# Mutating a nanobody against ClpS

The target is the ATP-dependent Clp protease adapter protein ClpS from Pseudomonadota.

Target sequence: MPDEPPVPPVKPPTQPARDGGAGGAVVAERKAQRVKPPSLYQVVLLNDDYTPMEFVVMVLQHYFQRDLETATHIMLKIHHEGRGVCGVYPKDVAATKVELVLAAARRDGHPLQCIMEAA

Starting nanobody sequence: EVQLVESGGGLVQPGGSLTLSCAASGFTISGKFMAWYRQAPGKKRELVAGIFFRGILYYMDSVKGRFTISRDNAKNSVYLQMNSLRAEDTAVYYCATSLRTDYTLLSLRDDNLLWGQGTLVTVSS

Structure prediction before any mutation:
Amino acid sequence: MPDEPPVPPVKPPTQPARDGGAGGAVVAERKAQRVKPPSLYQVVLLNDDYTPMEFVVMVLQHYFQRDLETATHIMLKIHHEGRGVCGVYPKDVAATKVELVLAAARRDGHPLQCIMEAA
Amino acid sequence: EVQLVESGGGLVQPGGSLTLSCAASGFTISGKFMAWYRQAPGKKRELVAGIFFRGILYYMDSVKGRFTISRDNAKNSVYLQMNSLRAEDTAVYYCATSLRTDYTLLSLRDDNLLWGQGTLVTVSS
């Protein structure tokens, strides 16, 4: 029976590009949805030999709202371990803090390095 | 001429107490970074307690609440009161300061610190 066109329901083949495109788009979207970027990032200061201790402490107090005692602890961790975590933030906040810290360091002539990493 | 001299180490039982003293000569300790480090056999030297700029006190986590660092500017001396001593506190204890005036992170490197000769603390039954 040539009028057995499963074609209207099976004429999805006339739209296999749409179904394929939609299926391909759905698969791509599902894969993209399955690969989520990290929601939080840690901001890290790296040790160098030339940045003043008090500048590091000021950065921690001003940009990361650490009290003096905690800022001193983190500064010592940077010295002893080569790095210290300053705080954990959403990606855009972490990126802004990195830029502000680097700008402040360069303005004052310090080689202090600041990075962000997935938490 | 410039030196730090530690004293007060010895043998003590677990749960006991000791007071370490560090007398400075050739310079004034007022306003300077002053610290106690320790080195147990086979381990790296570690910062135990310190007095930083503006009088900020630091303690490593394992000694916080048991150890107290203090400074007596009139006697040009720093002290470490050690209470509730444990076997893992056994080490040679060193008094240290930085003689660098730039106050960079370099000034905290071991080879830029002035060290005393150390005093042995043994905690054993």

All structures and outcomes here are computed predictions, untested by experiment.

## The CDR3 and CDR2 contact surfaces

The first variant is p.Leu105Ser + p.Leu108Phe, in the binder's CDR3 loop (numbering is sequential along each chain). Leu105 rests against target Met75 and pairs its backbone with that of target Thr51. Leu108 lies against target Met53 and His79, with a backbone hydrogen bond to the latter. Carrying both mutations, the binder is predicted to attach less firmly, so the starting design remains the incumbent, the best so far. No reliable binding pose emerges. Serine may give up hydrophobic contact, or phenylalanine may crowd its neighbours.

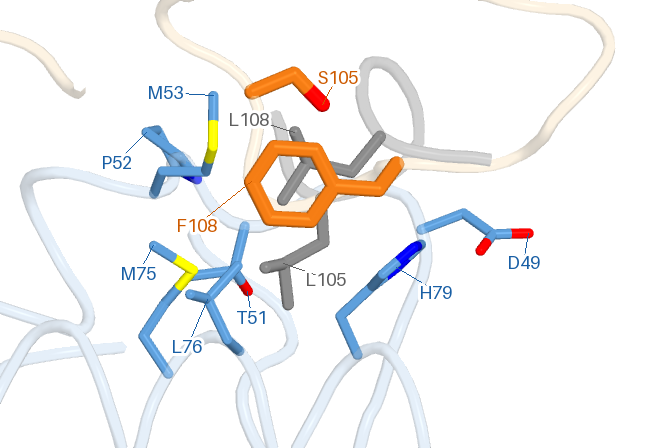
Close-up of p.Leu105Ser + p.Leu108Phe laid onto the earlier pose, with old side chains gray, new ones orange and target residues, including Thr51, Met53, Met75 and His79, blue. Only one of the repeated predictions is pictured each time, with dashes for its possible hydrogen bonds; only those that persist from model to model count as bonds in the text.

Next, p.Tyr58Glu replaces a CDR2 ring that leans on the target's helical residues His73 and Leu76. The result is likely a poorer binder than the incumbent and is set aside. Its placement is uncertain, but a charged carboxylate is plausibly a poor substitute for a ring covering a leucine.

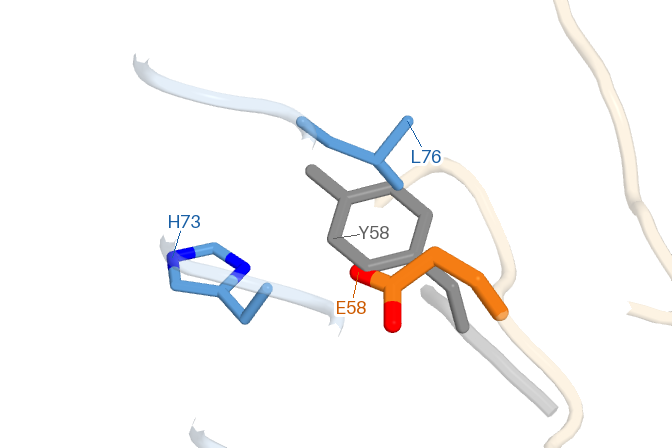
The p.Tyr58Glu site beside target His73 and Leu76.

Also in CDR2, p.Phe52Leu alters a residue touching target Met75 and Leu76. When you put it into the binder, predicted affinity roughly holds, and the incumbent stays. Leu52 meets target Thr72 instead, while binder Arg54 gains packing against target Glu54. The new contacts may offset the lost ones.

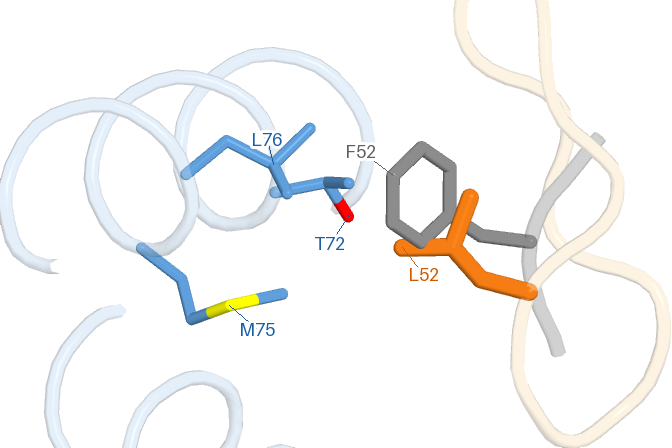
The p.Phe52Leu site with target Thr72, Met75 and Leu76.

## The CDR3 flanks and polar contacts

The pair p.Leu99Arg + p.Asp110Glu changes CDR3 residues that have no lasting contact with the target. The expected effect on affinity is beneficial, and this variant becomes the incumbent. Neither new residue engages the target steadily, although binder Arg54 now nestles against target Glu54. The contacts do not readily explain the gain; an indirect effect on loop shape or charge is possible.

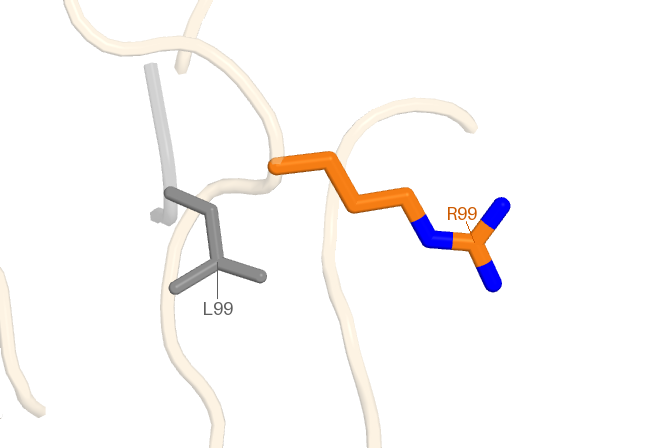
Close-up of p.Leu99Arg, with no target residue near enough to draw.

In p.Arg54Gly + p.Thr104Ser, two binder loops change. Arg54 forms a salt bridge with target Glu54, while Thr104 hydrogen-bonds to the backbone of target Asp49 and sits against target Tyr50 and Thr51. Carrying these mutations, the binder is expected to attach far less firmly, and both are dropped. No dependable pose is found. Glycine removes the charge and loosens the backbone, while serine keeps a hydroxyl but lacks threonine's methyl group. Either change could be responsible.

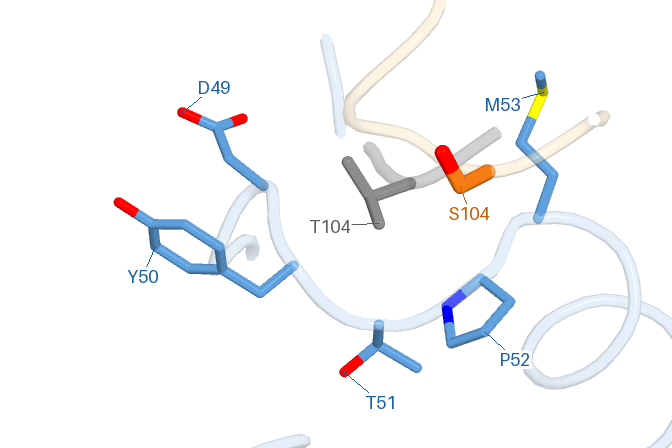
The p.Thr104Ser site along target residues Asp49 to Met53.

The mutation p.Arg109Leu replaces a CDR3 residue that only grazes target His79. This is likely a far poorer binder than the incumbent, which stays. The variant cannot be placed with confidence, and so faint a contact does not explain so large a loss. Arginine's charge may suit the nearby acidic target loop, or leucine may disturb the shape of CDR3.

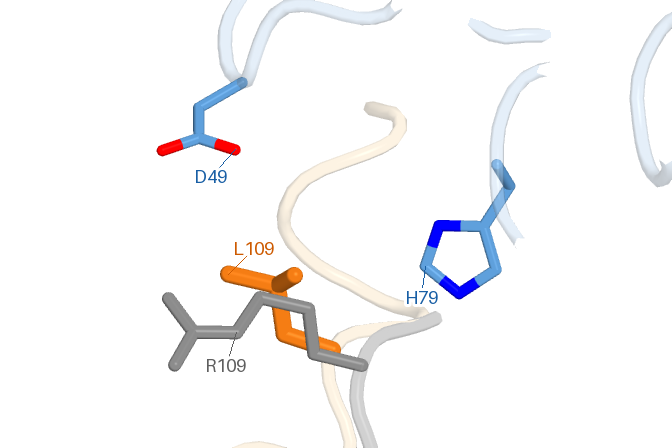
The p.Arg109Leu site near target Asp49 and His79.

## Between the target's loop and helices

The variant p.Phe52Leu + p.Leu105Phe exchanges residue types between two binder positions. In the incumbent, Phe52 contacts target Met53, Thr72, Met75 and Leu76. Leu105 touches target Asn47, Asp48 and Met75, with backbone hydrogen bonds to target Thr51 and His79. When you put both mutations in, computed affinity rises, making this the new incumbent.

Leu52 only brushes target Thr72 and Met75. Phe105 keeps the backbone pairing with target Thr51 and reaches target Asp48, Asp49, Met53, Val56, Met75, Ile78 and His79. Target Asp49 also gains a salt bridge to binder Arg109 and regains a backbone bond to binder Leu106. The larger ring probably fills a mostly hydrophobic pocket more completely. That fits the earlier neutral result for p.Phe52Leu, although p.Leu105Phe is not tested alone here.

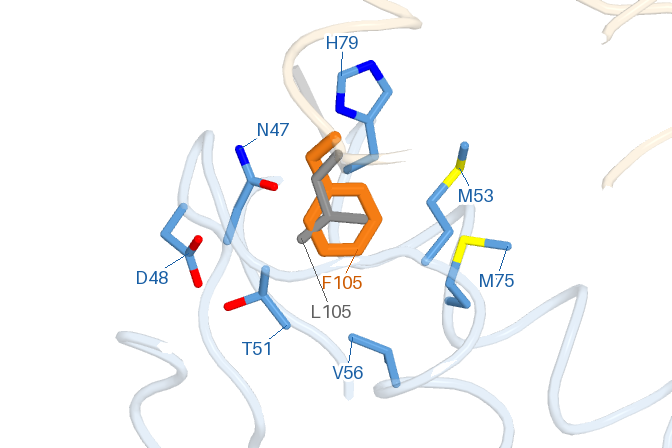
The p.Leu105Phe site among target residues including Thr51, Met53, Val56, Met75 and His79.

One step along the binder, p.Leu106Gly removes a side chain that rests on target Asp49, at a position whose backbone bonds to that same residue. The predicted effect on affinity is strongly beneficial, and the mutation joins the incumbent. Gly106 preserves the backbone bond, and neighbouring Phe105 now also presses against target Thr51. Glycine needs little room and permits backbone angles that other residues resist, so it may let the ring seat better. A side chain that touches the target is not necessarily helping.

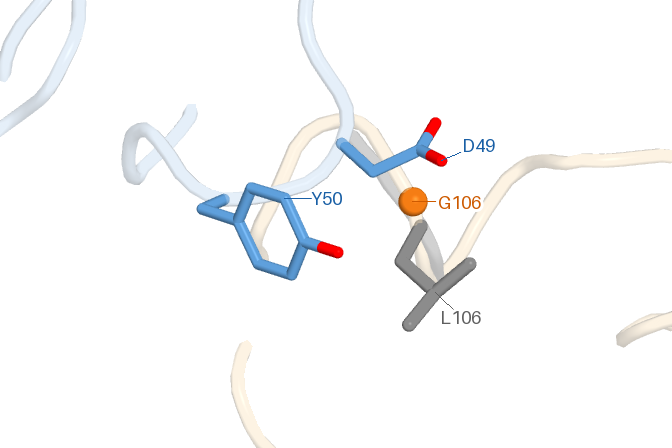
The p.Leu106Gly site beside target Asp49 and Tyr50.

With p.Phe105Leu + p.Gly106His, the binder changes both the ring in the pocket and the glycine bonded to target Asp49. Carrying this pair, it is predicted to attach far less firmly, so the incumbent stands. Leu105 still bonds to target Thr51, but its packing shrinks to target Asn47 and Met75. His106 touches target Asp49 without the backbone bond. An underfilled pocket and a disrupted backbone pairing may both contribute.

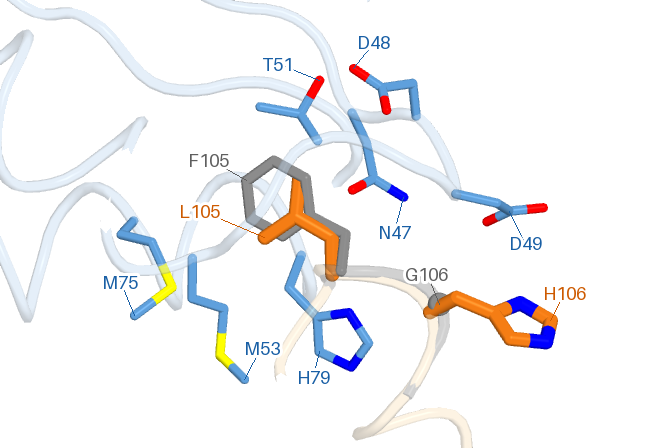
Close-up of p.Phe105Leu + p.Gly106His with target residues including Asn47, Asp49, Thr51 and Met75.

## CDR2 against the target's helices

In CDR2, p.Leu52Met + p.Phe53Leu alters adjacent residues. Leu52 now lies against target Leu76, and Phe53 covers target Met53, Glu54 and Val57. The variant is likely a much poorer binder than the incumbent and is discarded. Met52 still reaches target Leu76, but Leu53 makes no stable contact. Binder Leu47 also parts from target Leu76, and binder Lys64 loses its salt bridge to target Glu69, suggesting a shift that extends into the nanobody framework.

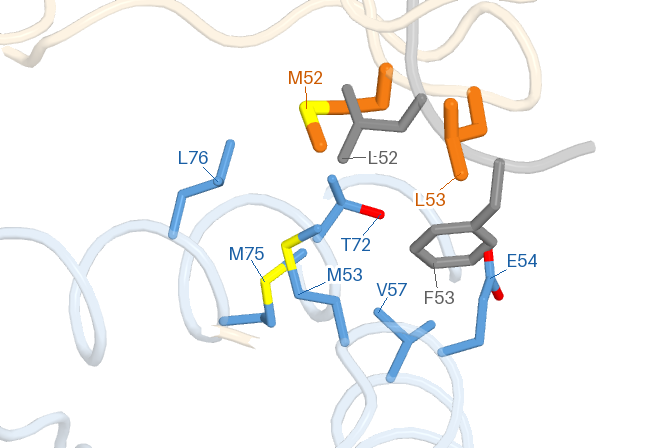
Close-up of p.Leu52Met + p.Phe53Leu with target residues including Met53, Glu54, Val57 and Leu76.

On its own, p.Phe53Leu takes the same ring away from target Met53, Glu54 and Val57. When you put it into the binder, modelled affinity falls sharply, and the incumbent is kept. Leu53 makes only glancing contact with target Glu54. This mutation is therefore enough for a large predicted loss without p.Leu52Met. Leucine is hydrophobic too, but apparently lacks the reach and flat face that this helical patch needs.

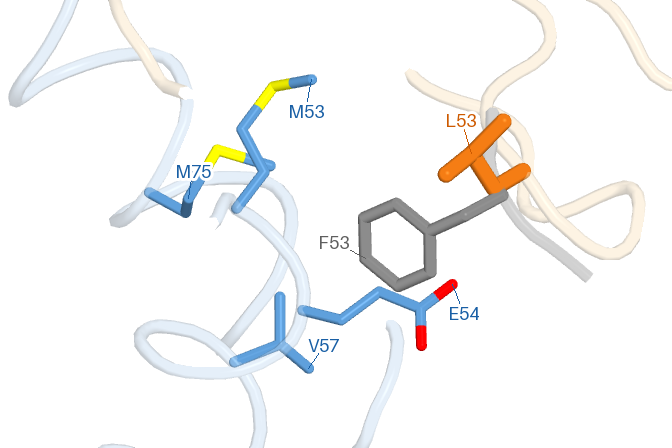
The p.Phe53Leu site with target Met53, Glu54, Val57 and Met75.

## The pocket and its surroundings

The variant p.Tyr58Phe + p.Phe105Gly changes two binder aromatics. Tyr58 lies across target Thr72, His73 and Leu76, and Phe105 occupies the pocket around target Val56 and Met75. The expected effect on affinity is severely detrimental, and neither mutation is retained. There is no trustworthy pose to inspect. Emptying the pocket seems the likelier cause, but a cost from losing the tyrosine hydroxyl cannot be excluded.

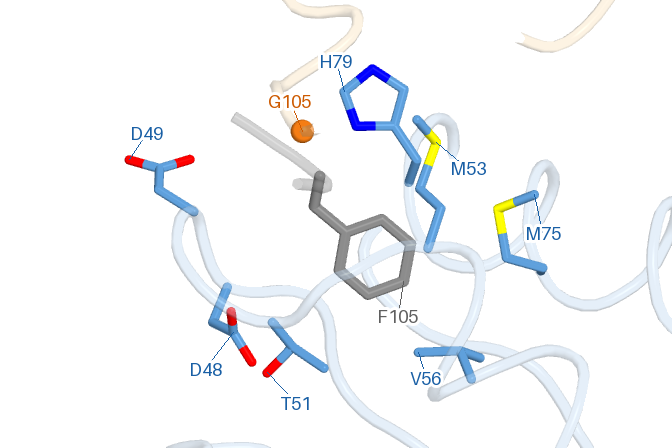
Close-up of p.Phe105Gly laid onto the earlier pose, with target residues including Met53, Val56, Met75 and His79.

Next, p.Phe105Leu + p.Arg109Ser replaces the binder's pocket ring together with the arginine that pairs with target Asp49. Carrying both, the binder is expected to attach less firmly, and the incumbent is unchanged. Leu105 bonds through its backbone to target Thr51 and His79 but packs against just Val56 and Met75 in the pocket. Ser109 scarcely reaches target Asp49 and His79. Reduced burial and the missing salt bridge are both plausible costs, and this variant cannot separate them.

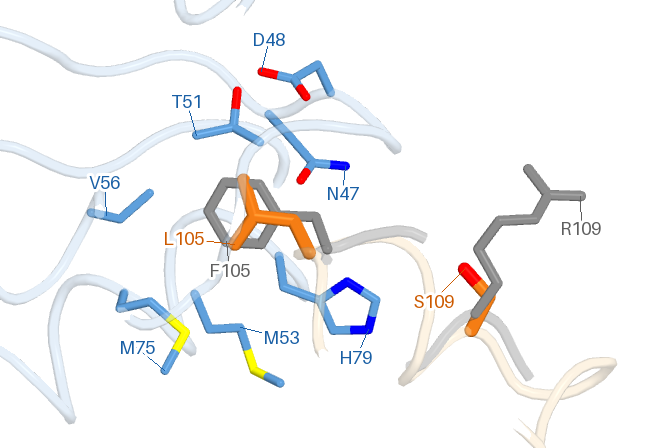
Close-up of p.Phe105Leu + p.Arg109Ser with target residues including Thr51, Val56, Met75 and His79.

The pair p.Tyr58His + p.Thr104Tyr spans CDR2 and CDR3. Tyr58 covers target Thr72, His73 and Leu76, while Thr104 bonds to the backbone of target Asp49 and fits against target Tyr50, Thr51 and Pro52. This is likely a far poorer binder than the incumbent and is not kept. His58 loses target Thr72, and Tyr104 loses both the hydrogen bond and the contact with target Thr51. Tyrosine's hydroxyl probably sits too far out to stand in for threonine's, though the smaller ring at binder position 58 may share the blame.

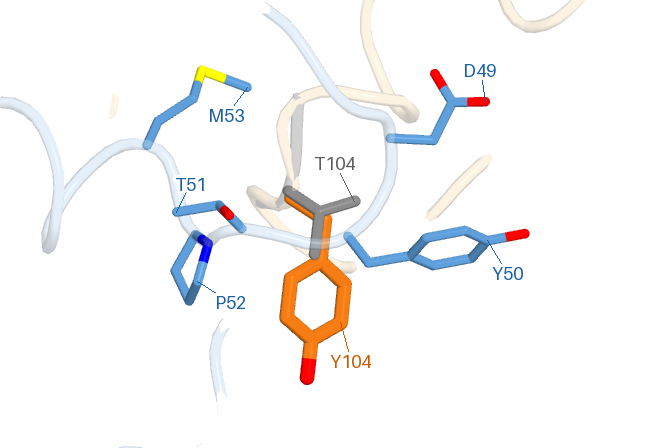
The p.Thr104Tyr site along target residues Asp49 to Met53.

In p.Phe53Asn + p.Tyr58Met, the binder exchanges the ring over target Met53, Glu54 and Val57 and the ring over target Thr72, His73 and Leu76. When you put these in, predicted affinity falls, so the incumbent remains. Asn53 merely skims target Glu54, whereas Met58 contacts target Thr72, Met75 and Leu76.

Other contacts rearrange. Binder Leu52 reaches target Met53, and binder Arg54 and Ile56 make new contacts with target Glu54. Meanwhile, binder Leu47, Tyr103 and Phe105 lose packing against target Leu76, Met53 and Asp49, respectively. The new contacts may partly compensate for the missing Phe53 ring, which would fit a milder loss than with p.Phe53Leu.

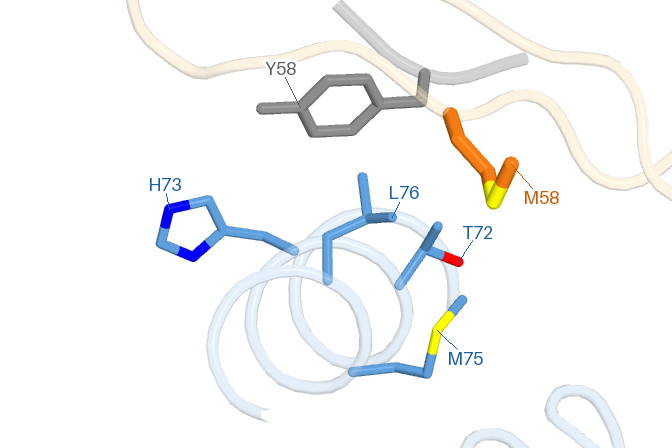
The p.Tyr58Met site with target Thr72, His73, Met75 and Leu76.

The single mutation p.Thr104Phe replaces the binder threonine that bonds to target Asp49 and lies along target Tyr50, Thr51 and Pro52. Its computed effect on affinity is detrimental, and it is not carried forward. Like tyrosine, Phe104 touches target Tyr50 and Pro52 but gives up the hydrogen bond and the Thr51 contact. Binder Leu47 also loses target Leu76. Added bulk seems unable to replace a short, well-placed hydrogen-bond donor.

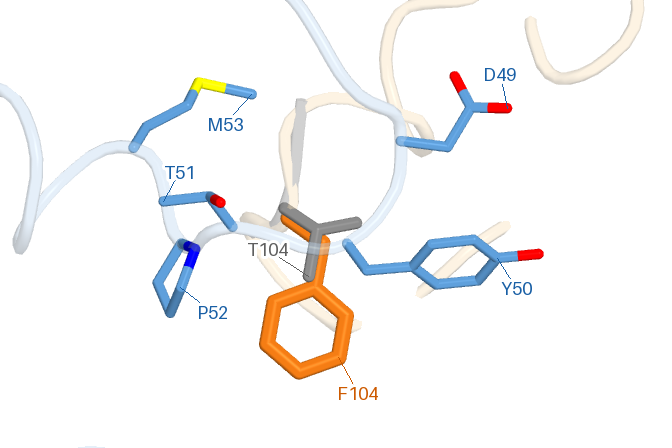
The p.Thr104Phe site along target residues Asp49 to Met53.

## The whole interface

The best design overall carries p.Phe52Leu + p.Leu99Arg + p.Leu105Phe + p.Leu106Gly + p.Asp110Glu. It is predicted to bind far better than the starting nanobody, and its interface is modelled with confidence.

Final sequence: EVQLVESGGGLVQPGGSLTLSCAASGFTISGKFMAWYRQAPGKKRELVAGILFRGILYYMDSVKGRFTISRDNAKNSVYLQMNSLRAEDTAVYYCATSRRTDYTFGSLREDNLLWGQGTLVTVSS

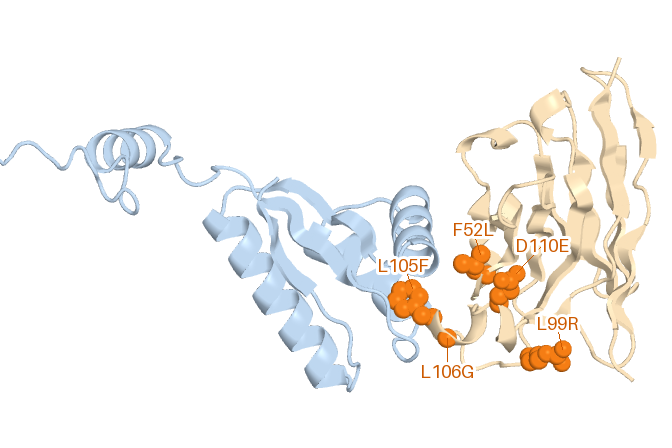
The final complex, with the target pale blue, the binder pale orange and side chains that differ from the start as orange spheres.

The predictions favor a binder whose CDR3 places phenylalanine at position 105 in the pocket lined by target Met53, Val56, Met75 and Ile78, with glycine beside it at 106. Binder Tyr103, Phe105 and Gly106 pair backbone to backbone with target Met53, Thr51 and Asp49, respectively. Target Asp49 also appears to want a compact hydrogen-bond donor at binder position 104 and a positive charge at 109, supplied by threonine and arginine. Binder Leu108 adds hydrophobic cover over target Met53 and His79.

On the target's helices, the predictions favor keeping the binder's aromatic Phe53 and Tyr58, along with Arg54 opposite target Glu54. Binder position 52 accepts leucine in place of phenylalanine. Binder Arg99 and Glu110 are favored as a pair, for reasons the contacts leave open.

The clearest changes to avoid, each predicted to weaken binding alone, are leucine at binder position 53, glutamate at 58, phenylalanine at 104 and leucine at 109. Every variant that shrinks position 105 also fares worse, although always alongside another mutation.